Residue substitutions in a nanobody directed at a BrnT family toxin

The target is a BrnT family toxin from Planctomycetota.

Target sequence: MIQQGRPVASFSELIGVPFYFYQWDNENEQHVAEHGITSEEFEEVVSDPVETQQSQSSGRPMAFGYTASGKYLACVYEFLDDVTVYPITAYEVED

Starting nanobody, numbered sequentially along the chain: QVQLQESGGGLVQAGGSLRLSCAASGNSRSLRIAGWYRQAPGKEREFVAAIYGSGRTEYADSVKGRFTISRDNAKNTVYLQMNSLKPEDTAVYYCASGSYNYWGQGTQVTVSS

Here is the predicted structure of the unmutated complex.
Amino acid sequence: MIQQGRPVASFSELIGVPFYFYQWDNENEQHVAEHGITSEEFEEVVSDPVETQQSQSSGRPMAFGYTASGKYLACVYEFLDDVTVYPITAYEVED
Amino acid sequence: QVQLQESGGGLVQAGGSLRLSCAASGNSRSLRIAGWYRQAPGKEREFVAAIYGSGRTEYADSVKGRFTISRDNAKNTVYLQMNSLKPEDTAVYYCASGSYNYWGQGTQVTVSS
């Protein structure tokens, strides 16, 4: 069951939520990899999501979207500043 | 360590054109999601253009219709074609990709009136 967060409408896509920088370190890259997800896949989703929400458990932003290979992911991150994201975790959802 | 290298800047008269290039050293990751930012003296760095994995592009309002971002996957290179340049476009231009942790040194674009 997917944990629902508050809806945050995806109008950031329409305003040109721009190209982000991603602050990857050994810990978060390994953590995402433990779920079978590469940093590239994470970035594909967060940079061009279908939908964004806030995580119910942490209040952090969540992005939902498809990778180039067709996986549907939920990606959790924080903003470090207006253009920089710190990836937290990700997991495949549905199917 | 993989870094992005900008090139193609220079001095140009208003109304002129320049083409910037951004290449990644190494082959650990393609420039699928990449973009350009710029910073003029005394100003904050601002977004200019982005290209996404799908090929979708976005532009800052101030450059729409004049600048075009493109990608050459075979060369792992991203370009910014800048036409109808204005003095307001004077800045150091930085290429960026989400996969890389560093800004490059940037390339200076100076547009004289």

Both the structures and the effects of substitution described here were computed, the effects from interface scores, and none was measured by experiment.

1. The first variant carries G98->R, in CDR3 of the starting design. That design has no confidently predicted placement on the target, so the contacts of G98 cannot be stated. When G98->R is applied, contact with the target is predicted to weaken, and G98 is retained. R98 has no reliable placement either. A long, charged side chain in place of none may crowd the loop, but no contacts are available to test this.

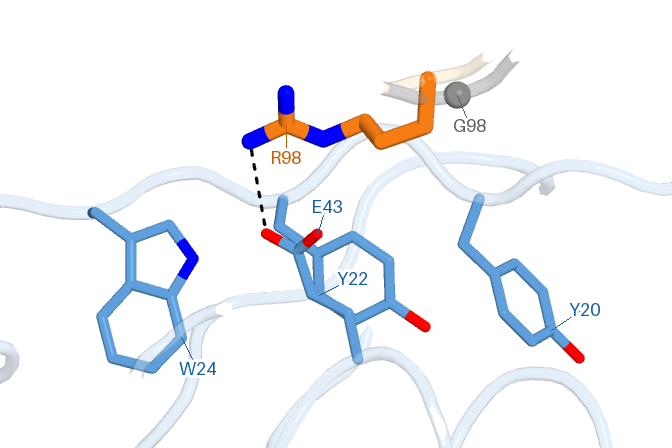
Close-up of G98->R, with the old side chain gray, the new one orange and target residues Y20, Y22, W24 and E43 blue. Throughout, dashed lines are the polar contacts of just the one model drawn; the text counts only contacts that most of the models share.

2. The next variant places Y52->D in CDR2 of the starting design, where the contacts of Y52 are likewise unknown. When Y52->D is introduced, the complex with the target is predicted to be weaker, and Y52 stays. D52 has no dependable pose. The substitution exchanges an aromatic ring for a negative charge, which probably suits a glutamate-rich target poorly.

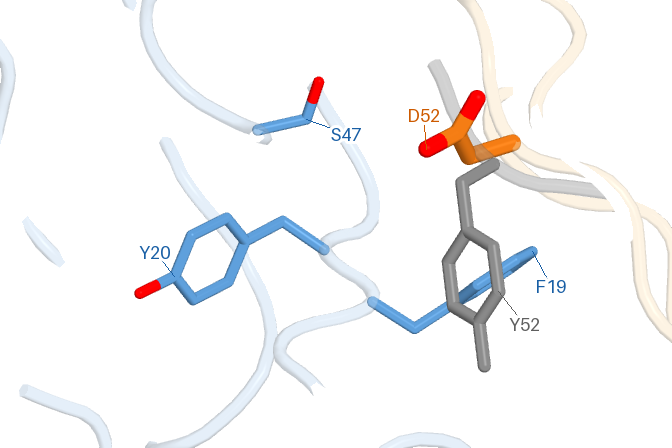
Close-up of Y52->D, with target residues F19, Y20 and S47.

3. In CDR1, R32->Y is applied to the starting design, again without known contacts for the original residue. R32->Y yields a binder that, compared to the running best, is predicted to grip the target more firmly, and it becomes the new running best. Y32 now lies against target residues E40 and E44 and hydrogen-bonds to E44. A plausible reason is that tyrosine offers both a broad ring and a polar hydroxyl to this acidic patch.

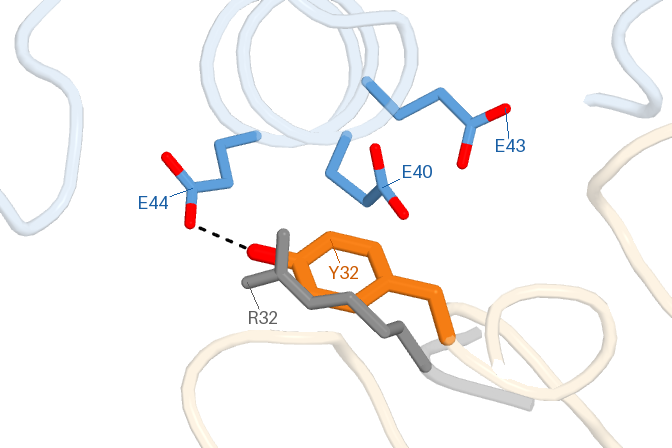
Close-up of R32->Y, with target residues E40, E43 and E44.

4. The substitution Y100->I falls in CDR3. Y100 makes a backbone-to-backbone hydrogen bond with target Y22, rests against W24 and hydrogen-bonds to E29. Given Y100->I, the variant is expected to equal the running best in binding the target, and Y100 is kept. I100 has no lasting contact. Elsewhere, binder W103 reaches F11, while R29 leaves E40, Y37 leaves F19 and R45 loses its backbone bond with E13. The contacts do not explain why so many losses should cost so little.

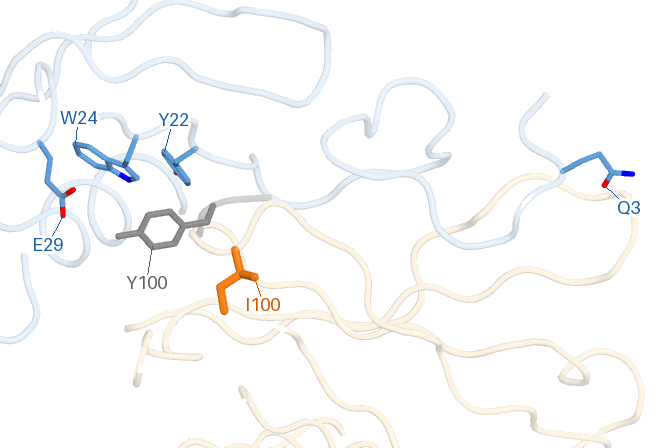
Close-up of Y100->I, with target residues Q3, Y22, W24 and E29.

5. Also in CDR3, Y102->H replaces a tyrosine that sits against target G5. The variant is annotated, by prediction, as affinity-preserving, and the running best does not change. The pose shifts: H102 only grazes F11, R29 moves from E40 to W24, W103 gains F11, and the Y37 contact with F19 and the R45 backbone bond with E13 disappear. Since Y102 met only a glycine, its ring probably contributed little.

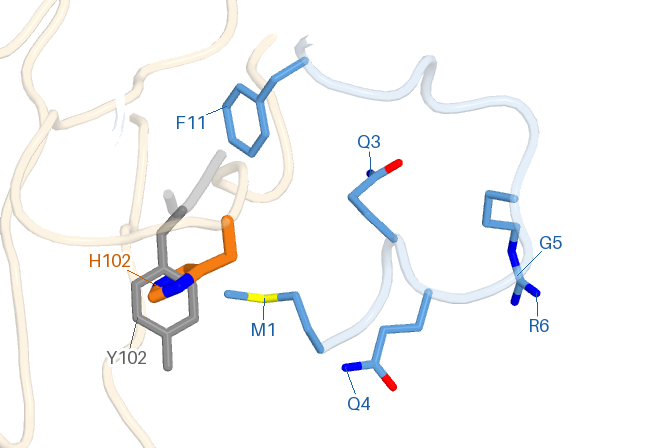
Close-up of Y102->H, with target residues M1, Q3, Q4, G5, R6 and F11.

6. In CDR2, R56->H alters a residue that makes only light contact with target S47. When R56->H is applied, contact with the target is predicted to weaken, and R56 remains. The model no longer places the binder with confidence. Histidine is shorter and mostly uncharged at neutral pH, which may matter here, although the slight original contact does not itself account for the loss.

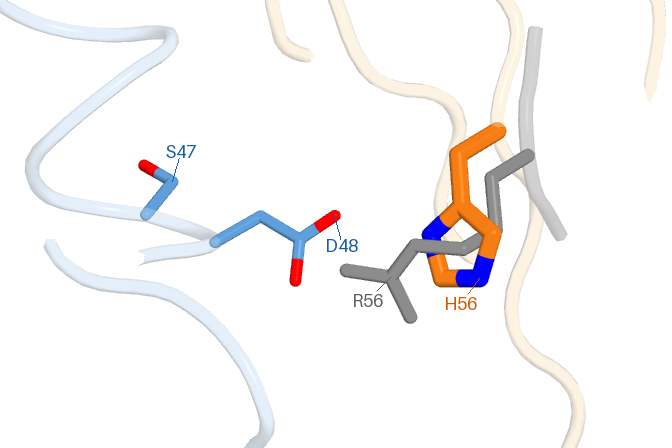
Close-up of R56->H, with target residues S47 and D48.

7. Three substitutions enter together: A34->L in CDR1, Y52->P in CDR2 and Y102->L in CDR3. A34 brushes target F19; the side chain of Y52 hydrogen-bonds to the backbone of P18 and its ring lies against F19; Y102 sits against G5. With all three introduced, the complex with the target is predicted to be weaker, and none is carried forward. No reliable pose remains. Proline lacks the ring and hydroxyl of Y52, a likely contributor, but the three effects cannot be separated.

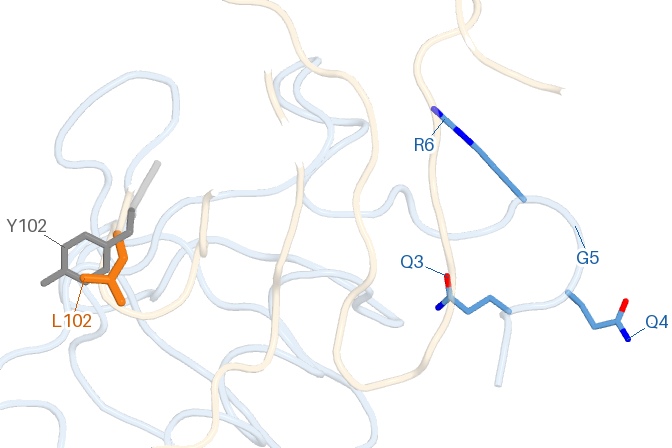
Close-up of Y102->L, with target residues Q3, Q4, G5 and R6.

8. This variant combines Y32->L in CDR1 with S97->T and Y100->W in CDR3. Y32 contacts target E40 and E44, with a hydrogen bond to E44; S97 lightly touches F21; Y100 has the Y22, W24 and E29 contacts already described. Together they yield a binder that, compared to the running best, is predicted to grip the target less firmly, and all three are dropped. The placement becomes uncertain. Leucine cannot replace the hydrogen bond from Y32, which may contribute, though no single substitution can be blamed.

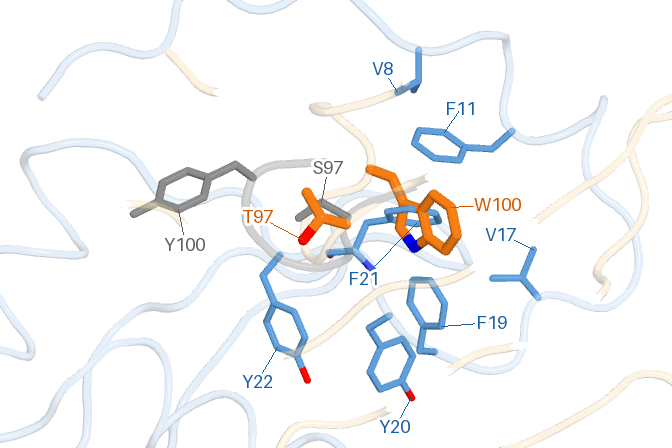
Close-up of Y100->W and S97->T, laid onto the earlier design's pose, with target residues V8, F11, V17, F19, Y20, F21 and Y22.

9. Y102->F returns to the CDR3 tyrosine beside target G5, removing only its hydroxyl. Given Y102->F, the variant is expected to equal the running best in binding the target, which stays as it was. F102 keeps the G5 contact. R29 moves from E40 to W24 and S30 gains a hydrogen bond to E40, while Y37 loses F19 and Y100 loses its backbone bond with Y22. The hydroxyl therefore appears dispensable.

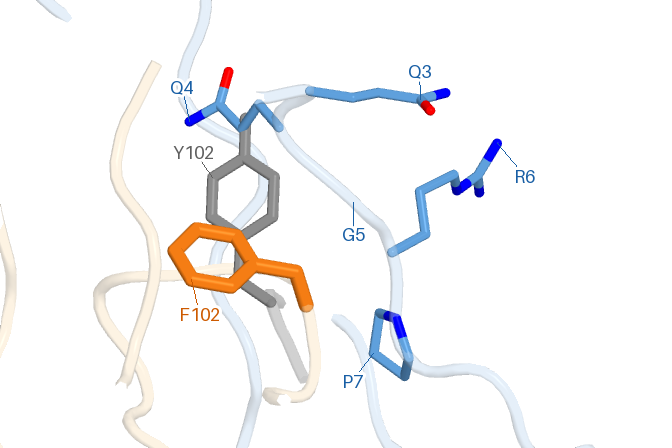
Close-up of Y102->F, with target residues Q3, Q4, G5, R6 and P7.

10. The neighboring CDR3 residue changes in N101->D; N101 rests against target F21. The variant is annotated, by prediction, as affinity-lowering, and N101 is retained. D101 has no confident placement. The two side chains are similar in size, so the added negative charge, near an aromatic residue on an acidic target, is the likelier problem.

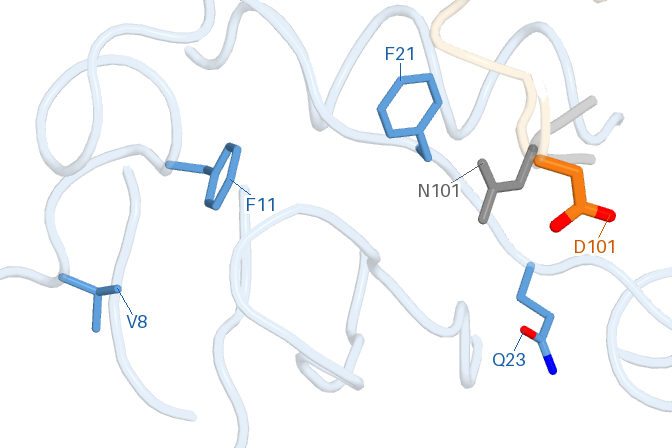
Close-up of N101->D, with target residues V8, F11, F21 and Q23.

11. Y52->F in CDR2 is combined with Y100->I and Y102->F in CDR3. Before the change, Y52 bonds to the backbone of target P18 and lies against F19, Y100 engages Y22, W24 and E29, and Y102 meets G5. When the three are applied, contact with the target is predicted to strengthen, and all are carried forward in a new running best. F52 covers P18, F19 and S47, I100 just reaches F11, and F102 meets Q4. R56 forms a salt bridge with D48, and the N101 side chain hydrogen-bonds to the backbone of Y22. R29 moves from E40 to W24, while Y37 loses F19 and R45 loses its backbone bond with E13. Y100->I and Y102->F were each neutral alone, so the gain may come from the greasier F52 or from the combination.

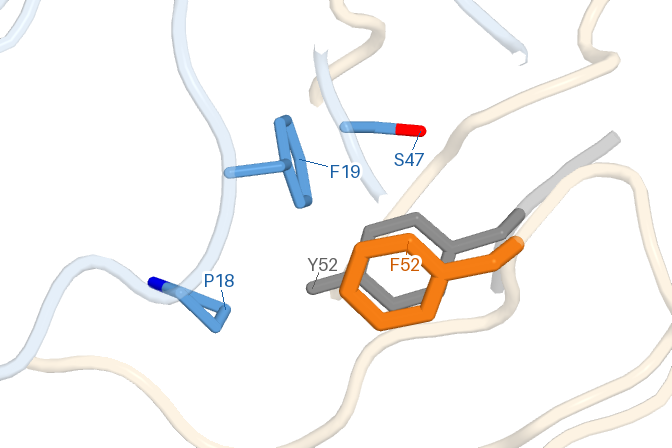
Close-up of Y52->F, with target residues P18, F19 and S47.

12. A50->T alters a small CDR2 residue that lies against target F19. When A50->T is introduced, the complex with the target is predicted to be weaker, and A50 stays. T50 still meets F19, but binder E44 loses target I15, R45 loses its backbone bond with I15, and F52 trades P18 for D48. The bulkier, more polar threonine probably disturbs a close fit.

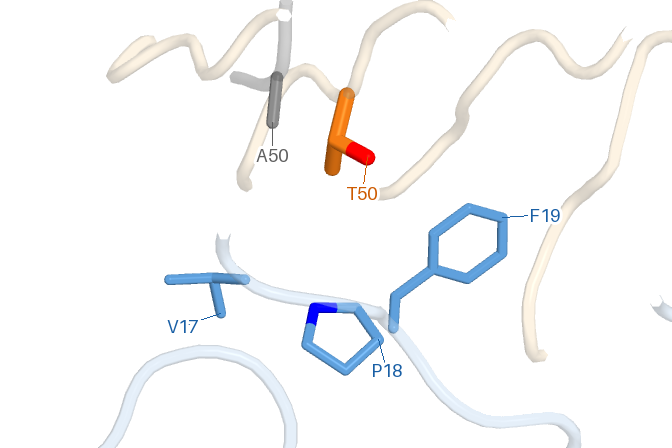
Close-up of A50->T, with target residues V17, P18 and F19.

13. F102->P replaces the CDR3 phenylalanine that rests against target Q4. It yields a binder that, compared to the running best, is predicted to grip the target far less firmly, and F102 is kept. The confident pose is lost. Proline restricts the backbone, which may keep the loop from adopting its binding shape.

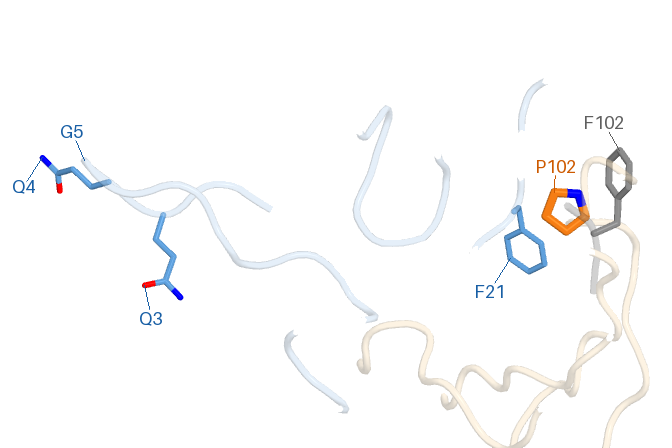
Close-up of F102->P, with target residues Q3, Q4, G5 and F21.

14. In CDR1, S30->A changes a serine that touches target E40 only lightly. Given S30->A, the variant is expected to surpass the running best by a wide margin in binding the target, and it becomes the new running best. A30 itself has no lasting contact. Instead, neighboring R29 leaves W24 to lie against E40 and form a salt bridge with E43. Y37 exchanges L14 for F19, and F52 loses P18. Removing a small polar group with no firm partner may favor this arrangement, so the benefit seems indirect.

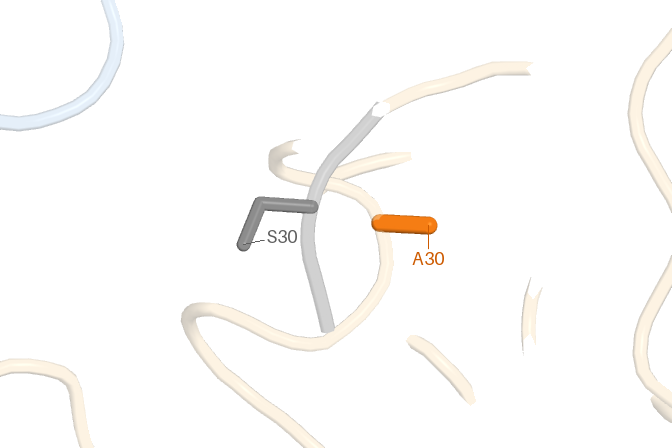
Close-up of S30->A, with the old binder laid onto the new pose and no target residue near enough to be drawn.

15. G98->L returns to the CDR3 glycine, whose backbone hydrogen-bonds with the backbone of target Y22. The variant is annotated, by prediction, as strongly affinity-lowering, and G98 remains. No trustworthy placement survives. Leucine brings bulk where glycine has no side chain, and the loop probably has little room for it.

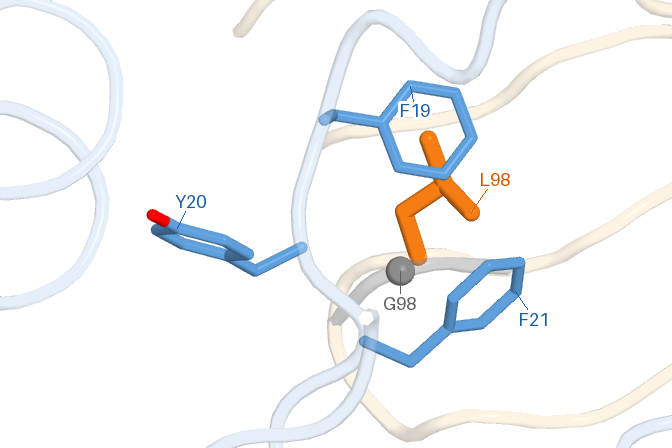
Close-up of G98->L, laid onto the earlier design's pose, with target residues F19, Y20 and F21.

16. I33->N in CDR1, F52->Y in CDR2 and G98->R in CDR3 are made together. I33 lies against target F19 and E43, F52 against F19 and S47, and G98 holds the backbone bond with Y22. When they are applied, contact with the target is predicted to weaken greatly, and all three are discarded. The pose is no longer confident. Bulk at position 98 is a likely contributor, but the shares of the other two remain unknown.

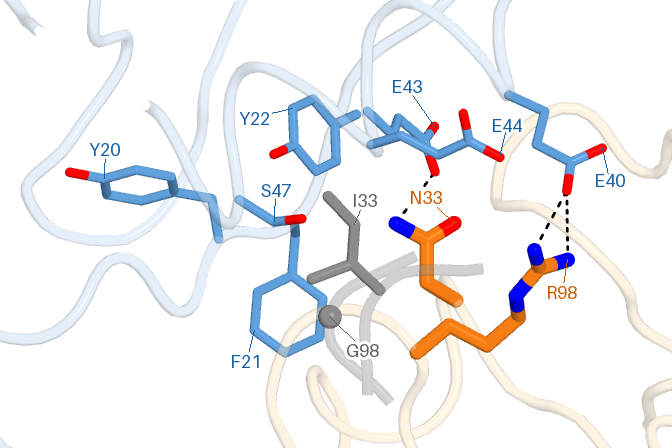
Close-up of G98->R and I33->N, with target residues Y20, F21, Y22, E40, E43, E44 and S47.

17. N101->F replaces a CDR3 asparagine that rests against target F21 and hydrogen-bonds to Q23. When N101->F is introduced, the complex with the target is predicted to be far weaker, and N101 is retained. F101 touches F21, Q23 and T84, and F102 gains G5 and R6. More contact does not help here, perhaps because phenylalanine cannot supply the lost hydrogen bond.

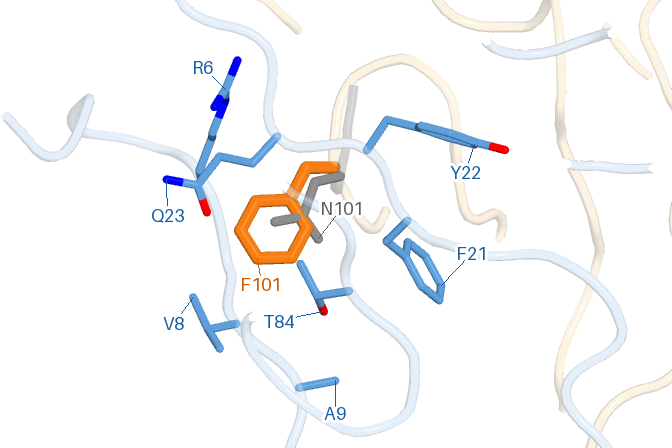
Close-up of N101->F, with target residues R6, V8, A9, F21, Y22, Q23 and T84.

18. R29->I in CDR1, R56->H in CDR2 and G98->S in CDR3 are combined. R29 forms salt bridges with target E29 and E43 and lies against E40; the R56 side chain bonds to the backbone of S47; G98 bonds through its backbone to Y22. Together they yield a binder that, compared to the running best, is predicted to grip the target far less firmly, and none is kept. I29 and H56 hold no lasting contacts. S98 keeps the backbone bond and adds F19, Y22 and a hydrogen bond to E43, while Y37 loses F19, F52 loses S47 and S99 loses its bond to E43. The missing charge at position 29 is a probable factor, though not an isolated one.

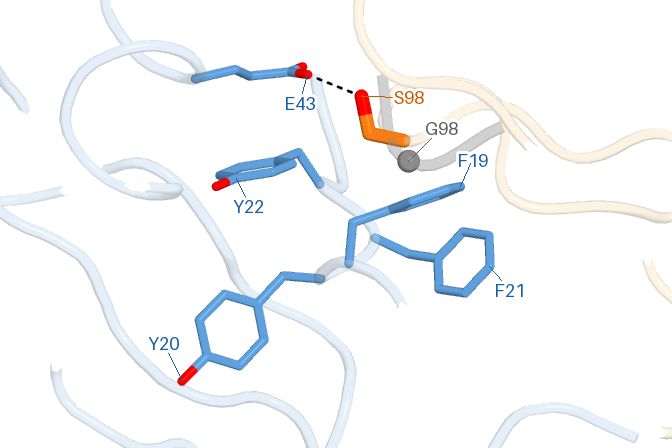
Close-up of G98->S, with target residues F19, Y20, F21, Y22 and E43.

19. R29->S and G35->L in CDR1 join S97->R in CDR3. R29 makes the same glutamate contacts as before, while G35 and S97 lightly touch target F19 and F21. Given these substitutions, the variant is expected to fall far short of the running best in binding the target, which is unchanged. The pose shifts. S29 only skims E44 and A68, L35 meets F11 and F19, and R97 forms a salt bridge with E43. Y32 gives up E40 and its bond to E44 for A68, I33 loses E43, F47 gains I15 and F52 gains V17. The new charge at 97 apparently does not make up for the one lost at 29, although the bulk added at 35 may also matter.

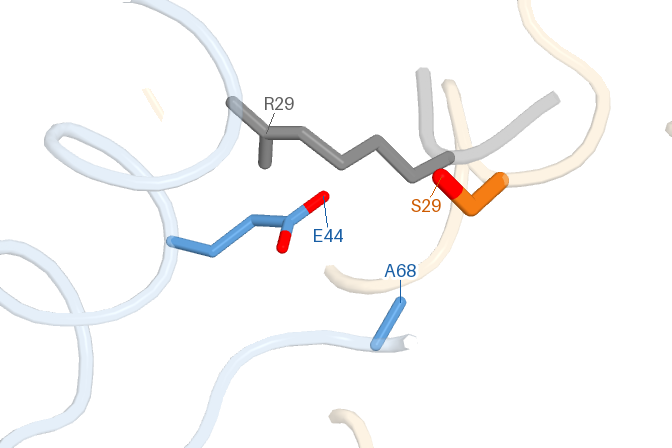
Close-up of R29->S, with the old binder laid onto the new pose and target residues E44 and A68.

The overall best is the variant completed by S30->A, which also carries R32->Y, Y52->F, Y100->I and Y102->F. It is predicted to bind far better than the starting design, and its pose is confident.

Final nanobody sequence: QVQLQESGGGLVQAGGSLRLSCAASGNSRALYIAGWYRQAPGKEREFVAAIFGSGRTEYADSVKGRFTISRDNAKNTVYLQMNSLKPEDTAVYYCASGSINFWGQGTQVTVSS

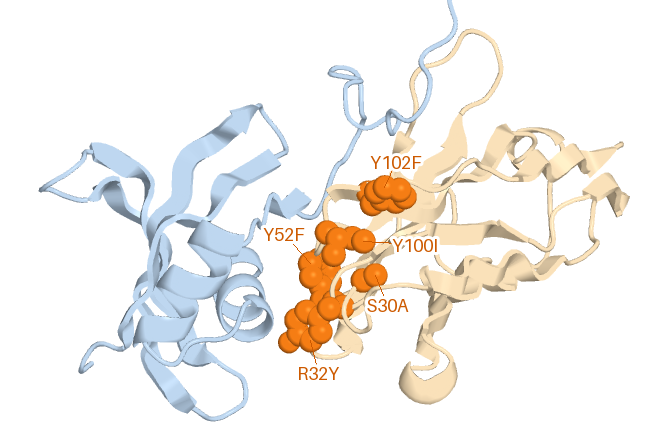
The whole final complex, with the target pale blue, the binder pale orange and the side chains that differ from the start shown as orange spheres.

What the target wants from a binder

The predictions favor a binder that meets the target's glutamates with CDR1 and its hydrophobic strand and loop residues with CDR2, CDR3 and the framework. At position 29, a long, positively charged side chain suits target E29, E40 and E43; both replacements fared badly, but always in company. Position 30 favors small, nonpolar alanine, and position 32 favors tyrosine, which reaches E40 and E44.

In CDR2, position 52 favors an aromatic ring against F19, with phenylalanine a promising but unisolated improvement on tyrosine. Position 50 should stay small, and position 56 should remain arginine, since histidine alone is predicted to weaken binding.

In CDR3, glycine at 98 is best left alone: arginine and leucine each fail singly, and serine is unresolved. Asparagine at 101 fits beside F21 and Q23, whereas aspartate and phenylalanine are both predicted to weaken binding. Position 102 tolerates histidine or phenylalanine in place of tyrosine, but proline is to be avoided. Position 100 accepts isoleucine.

Framework residues Y37, E44, R45, F47 and W103 also line the modelled interface, mainly against target L14, I15, F19 and F21, but were never varied. Above all, the predictions advise against negative charge at 52 or 101, added bulk at 98, and judging a substitution by its number of contacts alone.